Scientist: The target is a bacterial DNA-binding transcriptional regulator of the MarR family.

Target sequence: MANKLQHEIKQGRPFSSLEQEAALNIQRTADDLQRTFAKLIKPFGITPTQYNVLRILRGAAQTGLRCAEISERQISREPDITRLIDRLQRLKLVRRKRDPQDRRVVHNYITEEGLEKLAALDPLIGPAIKDQLGHMGDERLSLLIDLLEEARANPSDS

Starting nanobody, numbered sequentially along the chain: EVQLLESGGGEVQPGGSLRLSCAASGSIISETYTSWYRQAPGKQREWVSTILPDGSRYYAESVKGRFTISRDNAKNTLYLQMSSLRAEDTAVYYCARPKDPDPPAGWSDYYWGQGTLVTVKP

Backbone model:
């Protein structure tokens, strides 16, 4: 039902359009999800973005990934992926190695410390997502996915 | 469907040894990283060890030098050899693997076994 957001933020007037109301609800929902994950991850000394980079690097195992390849695999574009990786390296969660065939190319790898960090967090993440969204059920979650993908579609490509 | 079945738990004296097994079905054990976790009563589930598809092995600091993870691809089975067991190793031990072995982004849920109880008498 419409209007829950209006009450939540104590807005005295109706939203000016369905487009405005939808955009603000998407933003509020994203903020709520991020806040939940940030609280869950904070005791482990890393941010949600850093957590996601470590998961991506675990998937790459011994191959490693360049910063551009890591950036391609993220949900949120990190404006300065190099600075984020530098921080992870200082935390000893990521290691860098120059490509032996092209010294201009740098590969990033997860360390054992990084794997331990992920392993401590991973069992907590799945239940947290279920707790937050599972009440909607599969049919409604599938519809939500479709609608969010539609909202991001470029109209000129259709 | 993917199923993971742990076995090999039991009671043991301090300093003793046990070998846990995790038989996988519905997937190939070596296609993704696989892990052992444990949970003592009233505690959060904690990571014990992980083996990657390339065979690289990783251990929590609390078990290094005492536990060895391995797998047998022909039997589609993950193992945890535990030695020099201590009272603090008492827990239900679970094997786990991600549902998506290579997610492009975001979080991956896990398949979990039912667990096998290891009791080290104080």
């Amino acid at each position: 039902m419409a209007n829950k957001l209006q009450h939540e933020i104590k807005q005295g007037r109706p939203f000016s359009s369905l487009e405005q109301e939808a955009a603000l609800n998407i933003q509020r929902t994203a903020d709520d999800l991020q806040r939940t994950f940030a609280k869950l991850i904070k005791p482990f000394g890393i941010t949600p973005t850093q957590y996601n980079v470590l998961r991506i690097l675990r998937g790459a195992a011994q191959t490693g990934l360049r910063c551009a390849e890591i950036s391609e695999r993220q949900i949120s574009r990190e404006p300065d992926i190099t600075r984020l990786i530098d921080r992870l390296q200082r935390l000893k969660l990521v290691r860098r190695k120059r490509d032996p065939q092209d010294r201009r190319v740098v590969h990033n790898y997860i360390t054992e410390e990084g794997l331990e960090k992920l392993a401590a967090l991973d069992p907590l993440i799945g239940p947290a997502i279920k707790d937050q969204l599972g009440h909607m059920g599969d049919e409604r979650l599938s519809l939500l996915i479709d609608l969010l993908e539609e909202a991001r579609a470029n109209p000129s490509d259709s | 469907e993917v199923q993971l079945l742990e076995s090999g738990g039991g009671e043991v004296q301090p300093g003793g040894s046990l070998r846990l097994s995790c038989a996988a079905s519905g997937s190939i054990i070596s296609e993704t990283y696989t892990s052992w976790y444990r949970q003592a009563p009233g505690k959060q589930r904690e990571w014990v060890s992980t083996i990657l598809p390339d065979g690289s092995r990783y251990y929590a600091e609390s078990v290094k030098g005492r536990f060895t993870i391995s797998r047998d691809n022909a039997k589609n089975t993950l193992y945890l050899q535990m030695s020099s067991l201590r009272a603090e190793d008492t827990a239900v031990y679970y094997c786990a693997r991600p549902k998506d072995p290579d997610p492009p982004a975001g979080w991956s849920d896990y398949y979990w076994g039912q667990g096998t109880l290891v009791t080290v008498k104080p």

Colleague: All structures and binding changes here are computed predictions, not laboratory measurements.

Scientist: The first variant combines Y58N and P104I. The binder's Tyr58, in CDR2, rests against the target's Glu112 and Leu115, while Pro104, in CDR3, has no steady partner. What happens?

Colleague: It ranks worse than the starting design, and the binder cannot be placed reliably. A polar asparagine may suit Leu115 poorly, but either mutation could be responsible.

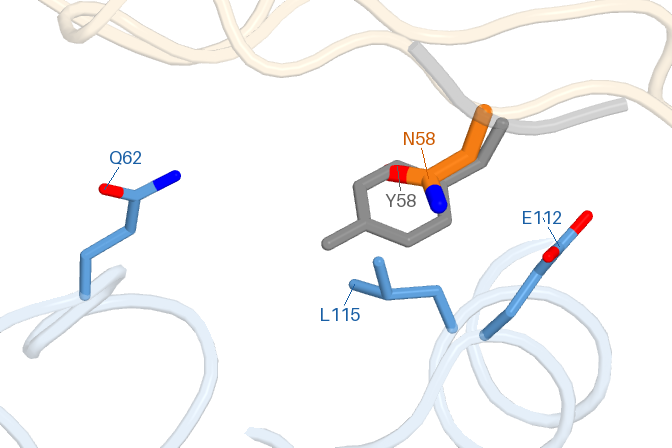
Y58N beside the target's Gln62, Glu112 and Leu115, with the old side chain gray, the new one orange and target residues blue. Each close-up shows one of several predicted models, with close polar atoms joined by dashes; a bond that most other predictions lack is treated as absent in the text.

Scientist: What about Y33E? Tyr33, in CDR1, lies against the target's Arg58 and hydrogen-bonds to it.

Colleague: Predicted affinity is lower, with no dependable pose. Glutamate complements arginine's charge, but that apparently cannot replace the broad face of an aromatic ring.

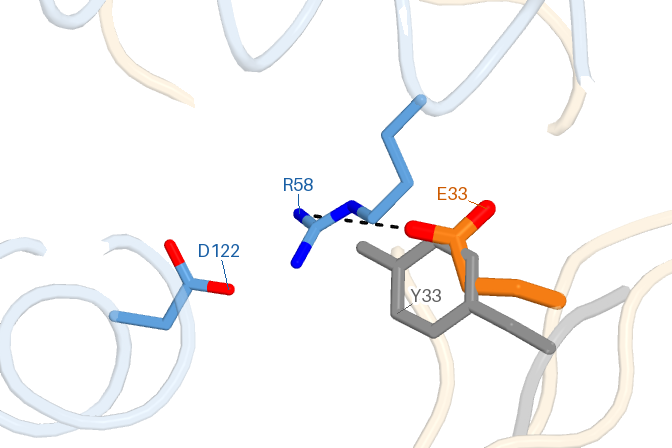
Y33E with the target's Arg58 and Asp122.

Scientist: And D54E with S56D, in CDR2? Asp54 grazes the target's Gln62, and Ser56 hydrogen-bonds to it.

Colleague: The pair is expected to hurt. The new contacts are uncertain, so I cannot tell whether the longer side chain, the added charge or both are at fault.

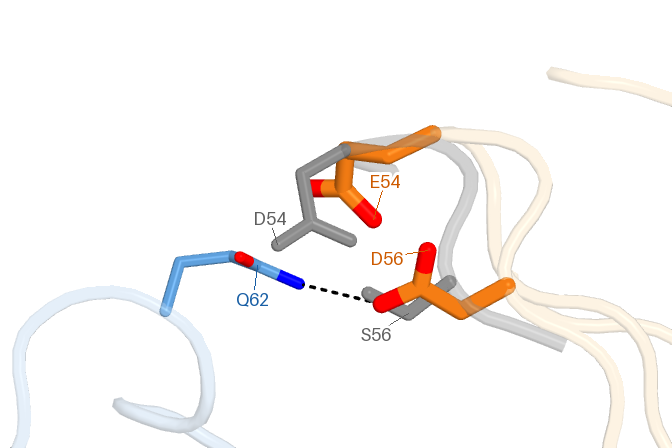
D54E and S56D near the target's Gln62.

Scientist: Y33K puts a positive charge where the binder's tyrosine meets the target's Arg58. How does that fare?

Colleague: It is inferior by the score, so the starting design remains the running best. No clear pose emerges. Repulsion from Arg58 may contribute, but since both charges hurt, losing the tyrosine is the likelier common cause.

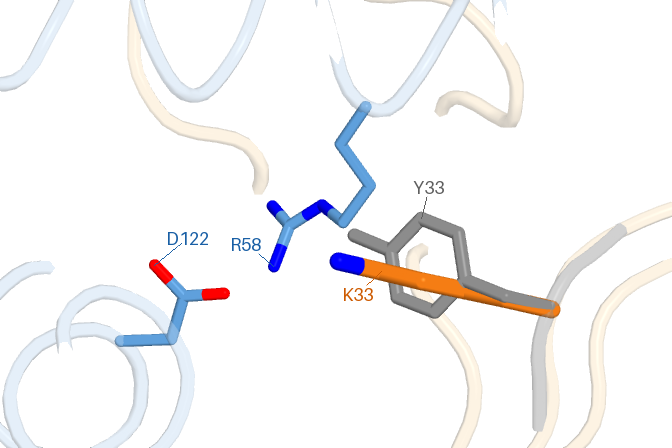
Y33K laid onto the earlier design's pose, with the target's Arg58 and Asp122.

Scientist: Now take Y58A with G106I. Tyr58 contacts the target's Glu112 and Leu115, and the backbone of Gly106, in CDR3, hydrogen-bonds to the target's Asn52 and Arg55.

Colleague: This variant ranks better, and both mutations carry forward. Ala58 keeps the same partners. Ile106 loses the Asn52 bond, keeps the Arg55 bond and leans on the target's Ile75. The binder's Ala105 and Trp107 also gain backbone bonds to Arg55, and its Asp54 settles against the target's Gln62. Added hydrophobic contact and a better seated loop could explain the gain, though neither mutation can be credited alone.

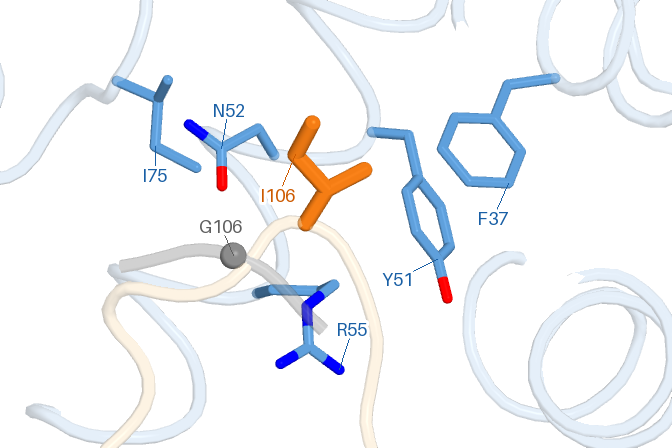
G106I among the target's Phe37, Tyr51, Asn52, Arg55 and Ile75.

Scientist: With the binder's Asp54 now against the target's Gln62, what does D54T do?

Colleague: Predicted affinity is far lower than for the running best, and the binder's placement becomes uncertain. Aspartate often stabilizes tight turns, so a branched threonine might distort CDR2. The Gln62 contact alone does not explain so large a loss.

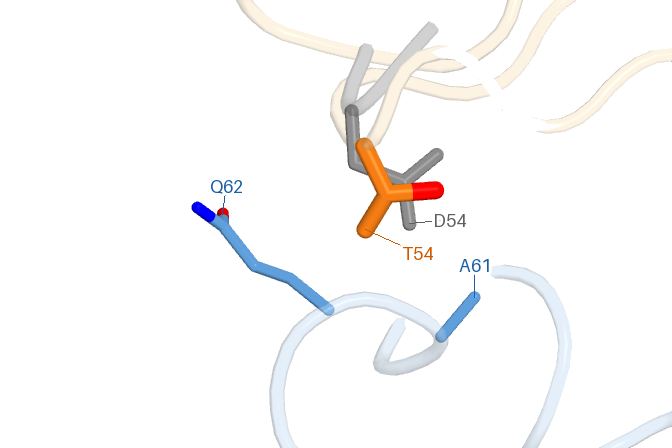
D54T beside the target's Ala61 and Gln62.

Scientist: Trp107, in CDR3, nestles against the target's Phe37, Ile125 and Ile129, with its backbone bonded to Arg55. How does W107F compare?

Colleague: It ranks worse. Phe107 reaches the same hydrophobic residues, but the backbone bond is gone. The smaller ring probably fills this patch on the target's helices less completely.

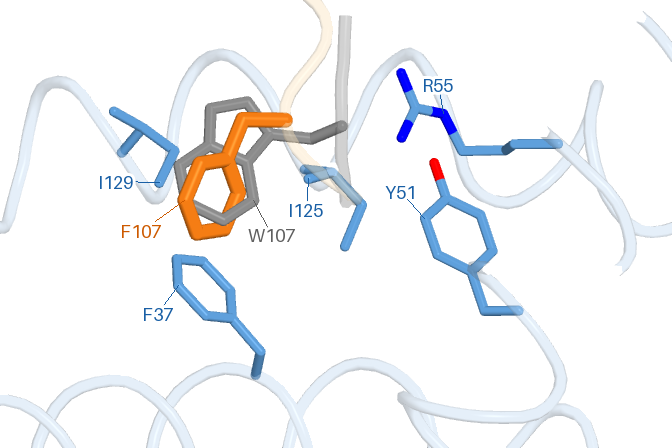
W107F with the target's Phe37, Arg55, Ile125 and Ile129.

Scientist: And W107D, which offers those same target residues an aspartate?

Colleague: That is expected to hurt badly, and it yields no trustworthy pose. A short, charged side chain would give up the ring's packing and be costly to bury among nonpolar groups.

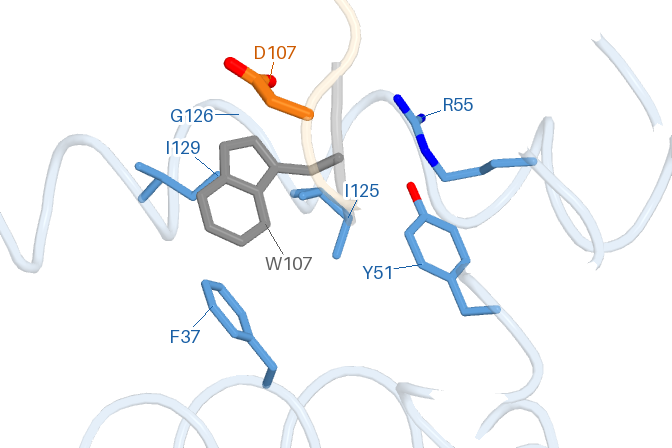
W107D with the target's Phe37, Ile125, Gly126 and Ile129.

Scientist: W107V trades the tryptophan on that patch for a small hydrophobic residue. What follows?

Colleague: By the score it is far inferior, again without a settled pose. Hydrophobicity alone seems insufficient. Since phenylalanine costs less than valine or aspartate, the patch appears to favor a large aromatic ring.

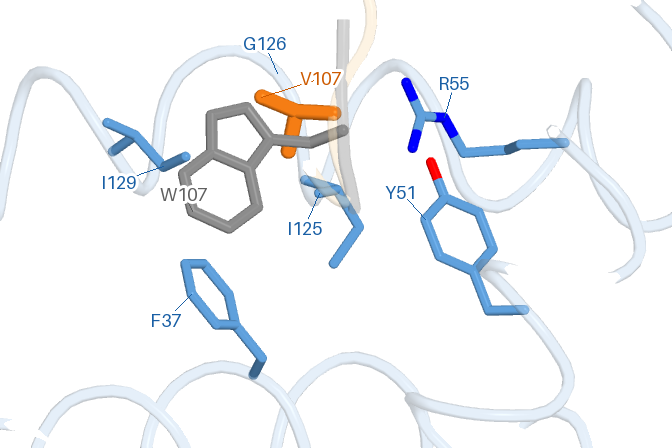
W107V with the target's Phe37, Ile125, Gly126 and Ile129.

Scientist: What about A105E? The binder's Ala105 holds the target's Arg55 through a backbone hydrogen bond.

Colleague: It ranks far worse, and its contacts cannot be read reliably. A nearby arginine does not guarantee a salt bridge, and the longer, charged side chain may instead unseat the loop.

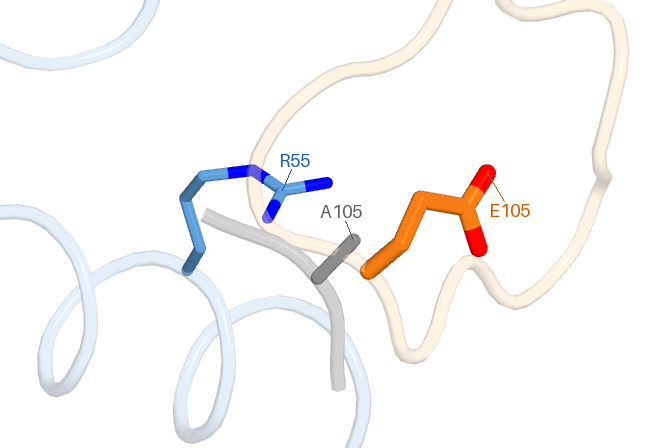
A105E near the target's Arg55.

Scientist: And A105Y, at the same alanine beside the target's Arg55?

Colleague: Predicted affinity is lower, though the drop is smaller than with glutamate. Tyr105 keeps the backbone bond and reaches the target's Ile75, while the binder's Ile106 gains a backbone bond to the target's Asn52. Those contacts do not explain the loss, but both substitutions suggest that a small residue fits best.

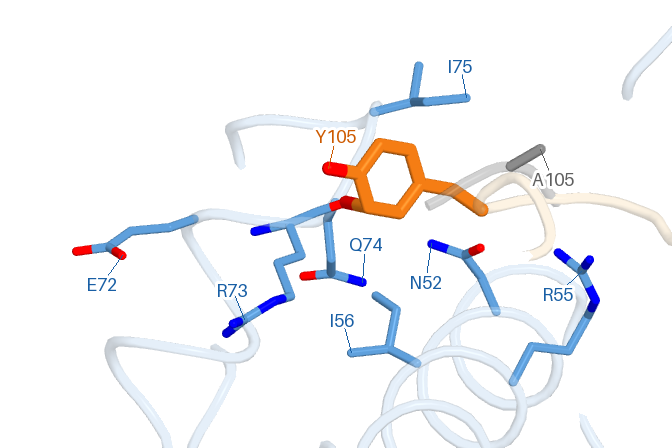
A105Y among the target's Asn52, Arg55, Gln74 and Ile75.

Scientist: In the running best, Pro104 only brushes the target's Ile75. What does P104Y do?

Colleague: It is superior by the score and joins the running best. Tyr104 lies against the target's Ile56, Gly59, Ala60 and Arg73, and its backbone bonds to Arg55. The binder's Trp107 and Ser108 lose their bonds to that arginine, while Ile106 now rests on it. The binder's Ser56 bonds to the target's Gln62, and its Lys99 approaches the target's like-charged Lys130. The newly covered surface probably outweighs the costs.

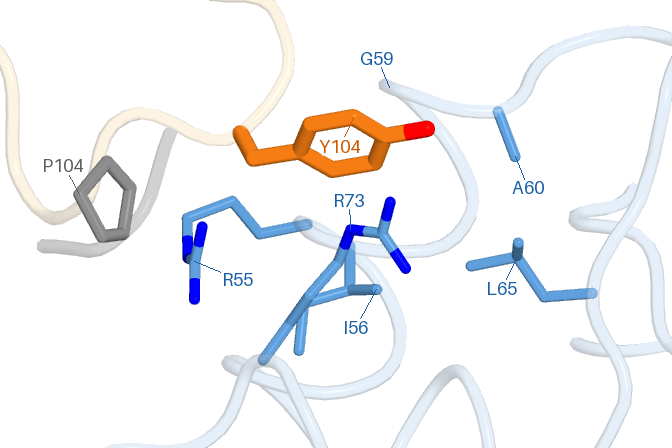
P104Y, with the old binder laid onto the new pose, among the target's Arg55, Ile56, Gly59, Ala60 and Arg73.

Scientist: Tyr110, in CDR3, sits against the target's Asp122 and hydrogen-bonds to it. How does Y110D fare?

Colleague: This mutation is expected to hurt. Asp110 hardly reaches Asp122, and CDR3 rearranges its bonds to the target's Arg55, losing the one from Tyr104. Reduced packing and repulsion between the aspartates are plausible causes.

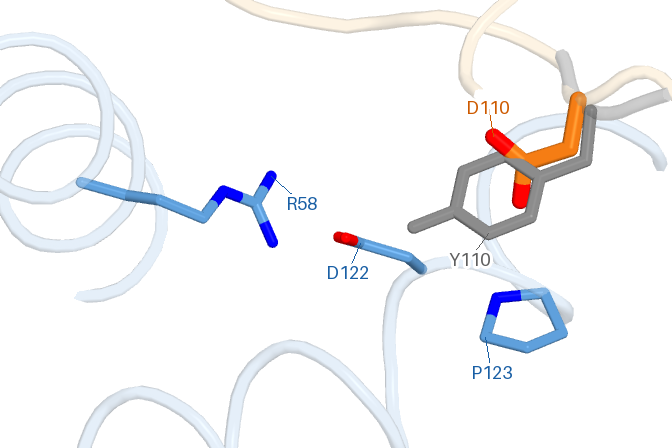
Y110D with the target's Arg58, Asp122 and Pro123.

Scientist: What about Y33E on this running best, where Tyr33 lies against the target's Arg58 and hydrogen-bonds to both it and Asp122?

Colleague: It ranks worse here too. Glu33 keeps contact with Arg58 and forms a salt bridge, but sits near the negative Asp122. The binder's Tyr104 also loses its bond to the target's Arg55, and Ile106 its packing there. A neutral tyrosine can probably serve oppositely charged neighbors better than either charge can.

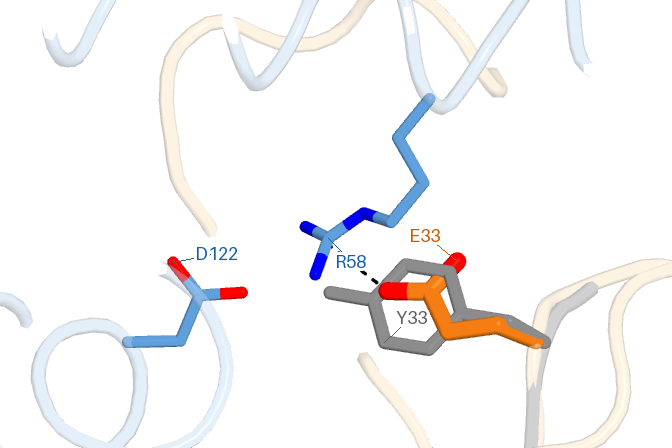
Y33E beside the target's Arg58 and Asp122.

Scientist: Y110L replaces the binder's Tyr110, whose ring and hydrogen bond engage the target's Asp122. What is the result?

Colleague: Predicted affinity is higher, making this the running best. Leu110 gives up the hydrogen bond but fits against both Asp122 and the target's Pro123, while the binder's Asp109 gains contact with the target's Gly126. Taken with Y110D, this suggests that nonpolar fit matters more here than the hydrogen bond.

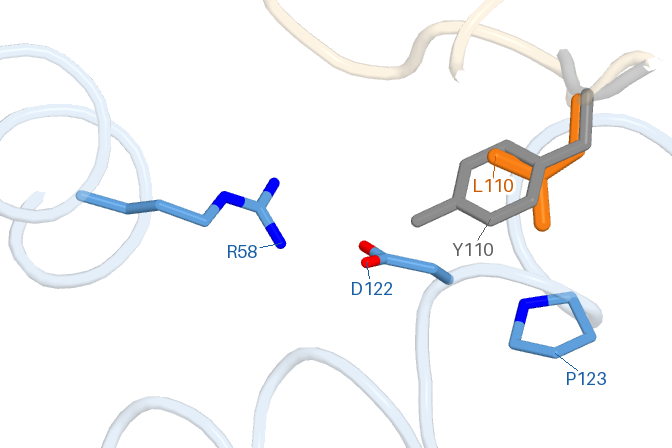
Y110L with the target's Arg58, Asp122 and Pro123.

Scientist: How about S56N with P103V? Ser56 now just skims the target's Gln62, and Pro103, in CDR3, rests on the target's Gly59.

Colleague: The variant is inferior by the score. Asn56 remains marginal. Val103 takes over the backbone bond to the target's Arg55 from Tyr104, which also leaves the target's Gly59 and Ala60. The binder's Ile106 and Ser108 gain contacts, but perhaps too little to offset that shift. The two mutations' effects cannot be separated.

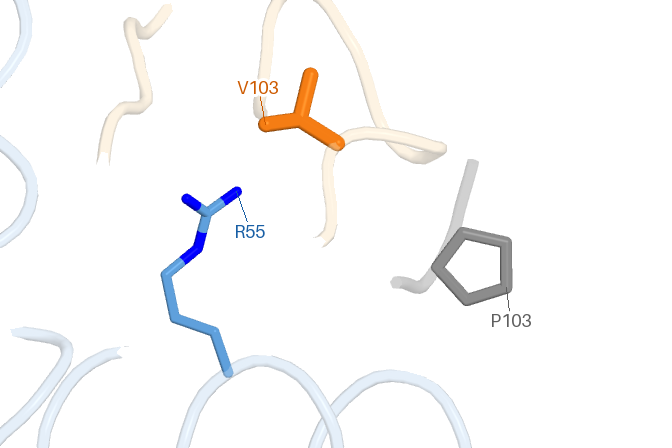
P103V near the target's Arg55, with the old binder laid onto the new pose.

Scientist: And L52P with A105L? Leu52, in CDR2, contacts the target's Arg58, Ala61 and Leu115, while Ala105 now only grazes the target's Arg55.

Colleague: Together they rank far worse. Pro52 retains only a faint contact with Ala61. Leu105 gains a backbone bond to Arg55, but despite some other new contacts, the binder's Tyr104 loses its own bond there and leaves the target's Ala60, and Trp107 leaves the target's Ile125. Proline may strip packing from CDR2 while leucine shifts CDR3, though neither effect is isolated.

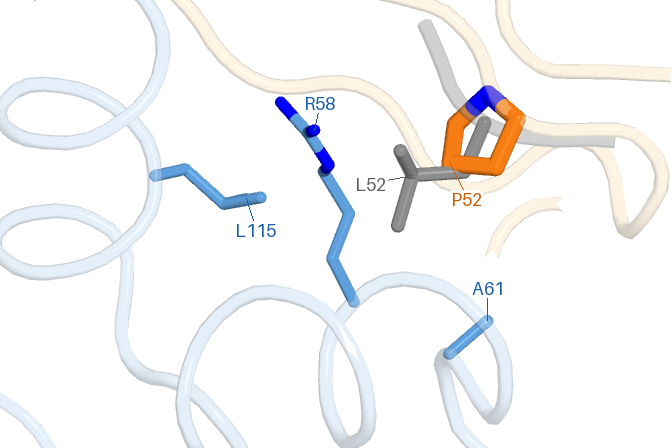
L52P with the target's Arg58, Ala61 and Leu115.

Scientist: Which design is best overall?

Colleague: The one carrying Y58A, P104Y, G106I and Y110L. It ranks far better than the start, and its interface is confidently predicted.

Its sequence is: EVQLLESGGGEVQPGGSLRLSCAASGSIISETYTSWYRQAPGKQREWVSTILPDGSRAYAESVKGRFTISRDNAKNTLYLQMSSLRAEDTAVYYCARPKDPDPYAIWSDLYWGQGTLVTVKP

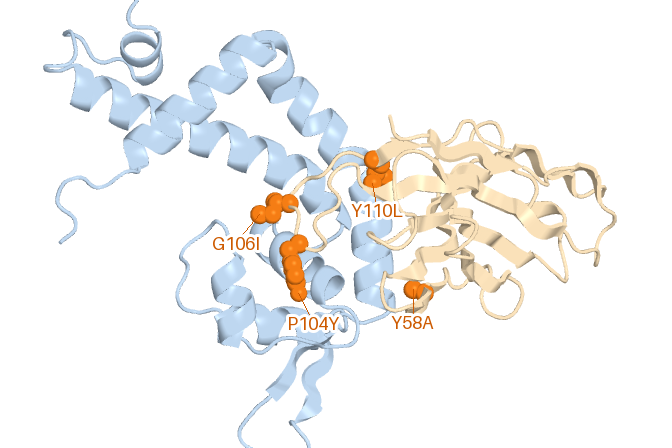
The whole final complex, with the target pale blue, the binder pale orange and side chains that differ from the start as orange spheres.

Scientist: So what does this target want from a binder?

Colleague: The predictions favor a CDR3 that covers the target's helices with aromatic and nonpolar side chains: Trp107 on Phe37, Ile125 and Ile129, Tyr104 across Ile56, Gly59, Ala60 and Arg73, and Leu110 on Asp122 and Pro123. The loop's backbone supplies hydrogen bonding to the target's Arg55. The binder's Ile106 and Ala58 are favored as a pair.

Outside CDR3, the predictions favor keeping Tyr33 between the target's Arg58 and Asp122, Asp54 by the target's Gln62 loop, and probably Leu52. The binder's framework residues Tyr37, Trp47, Lys64 and Trp112 meet the target from Glu112 to Pro123, though no variant tests them.

On the binder, the predictions argue against shrinking Trp107, enlarging Ala105, or introducing a charge at 33, 105, 107 or 110, even where an opposite charge lies nearby on the target.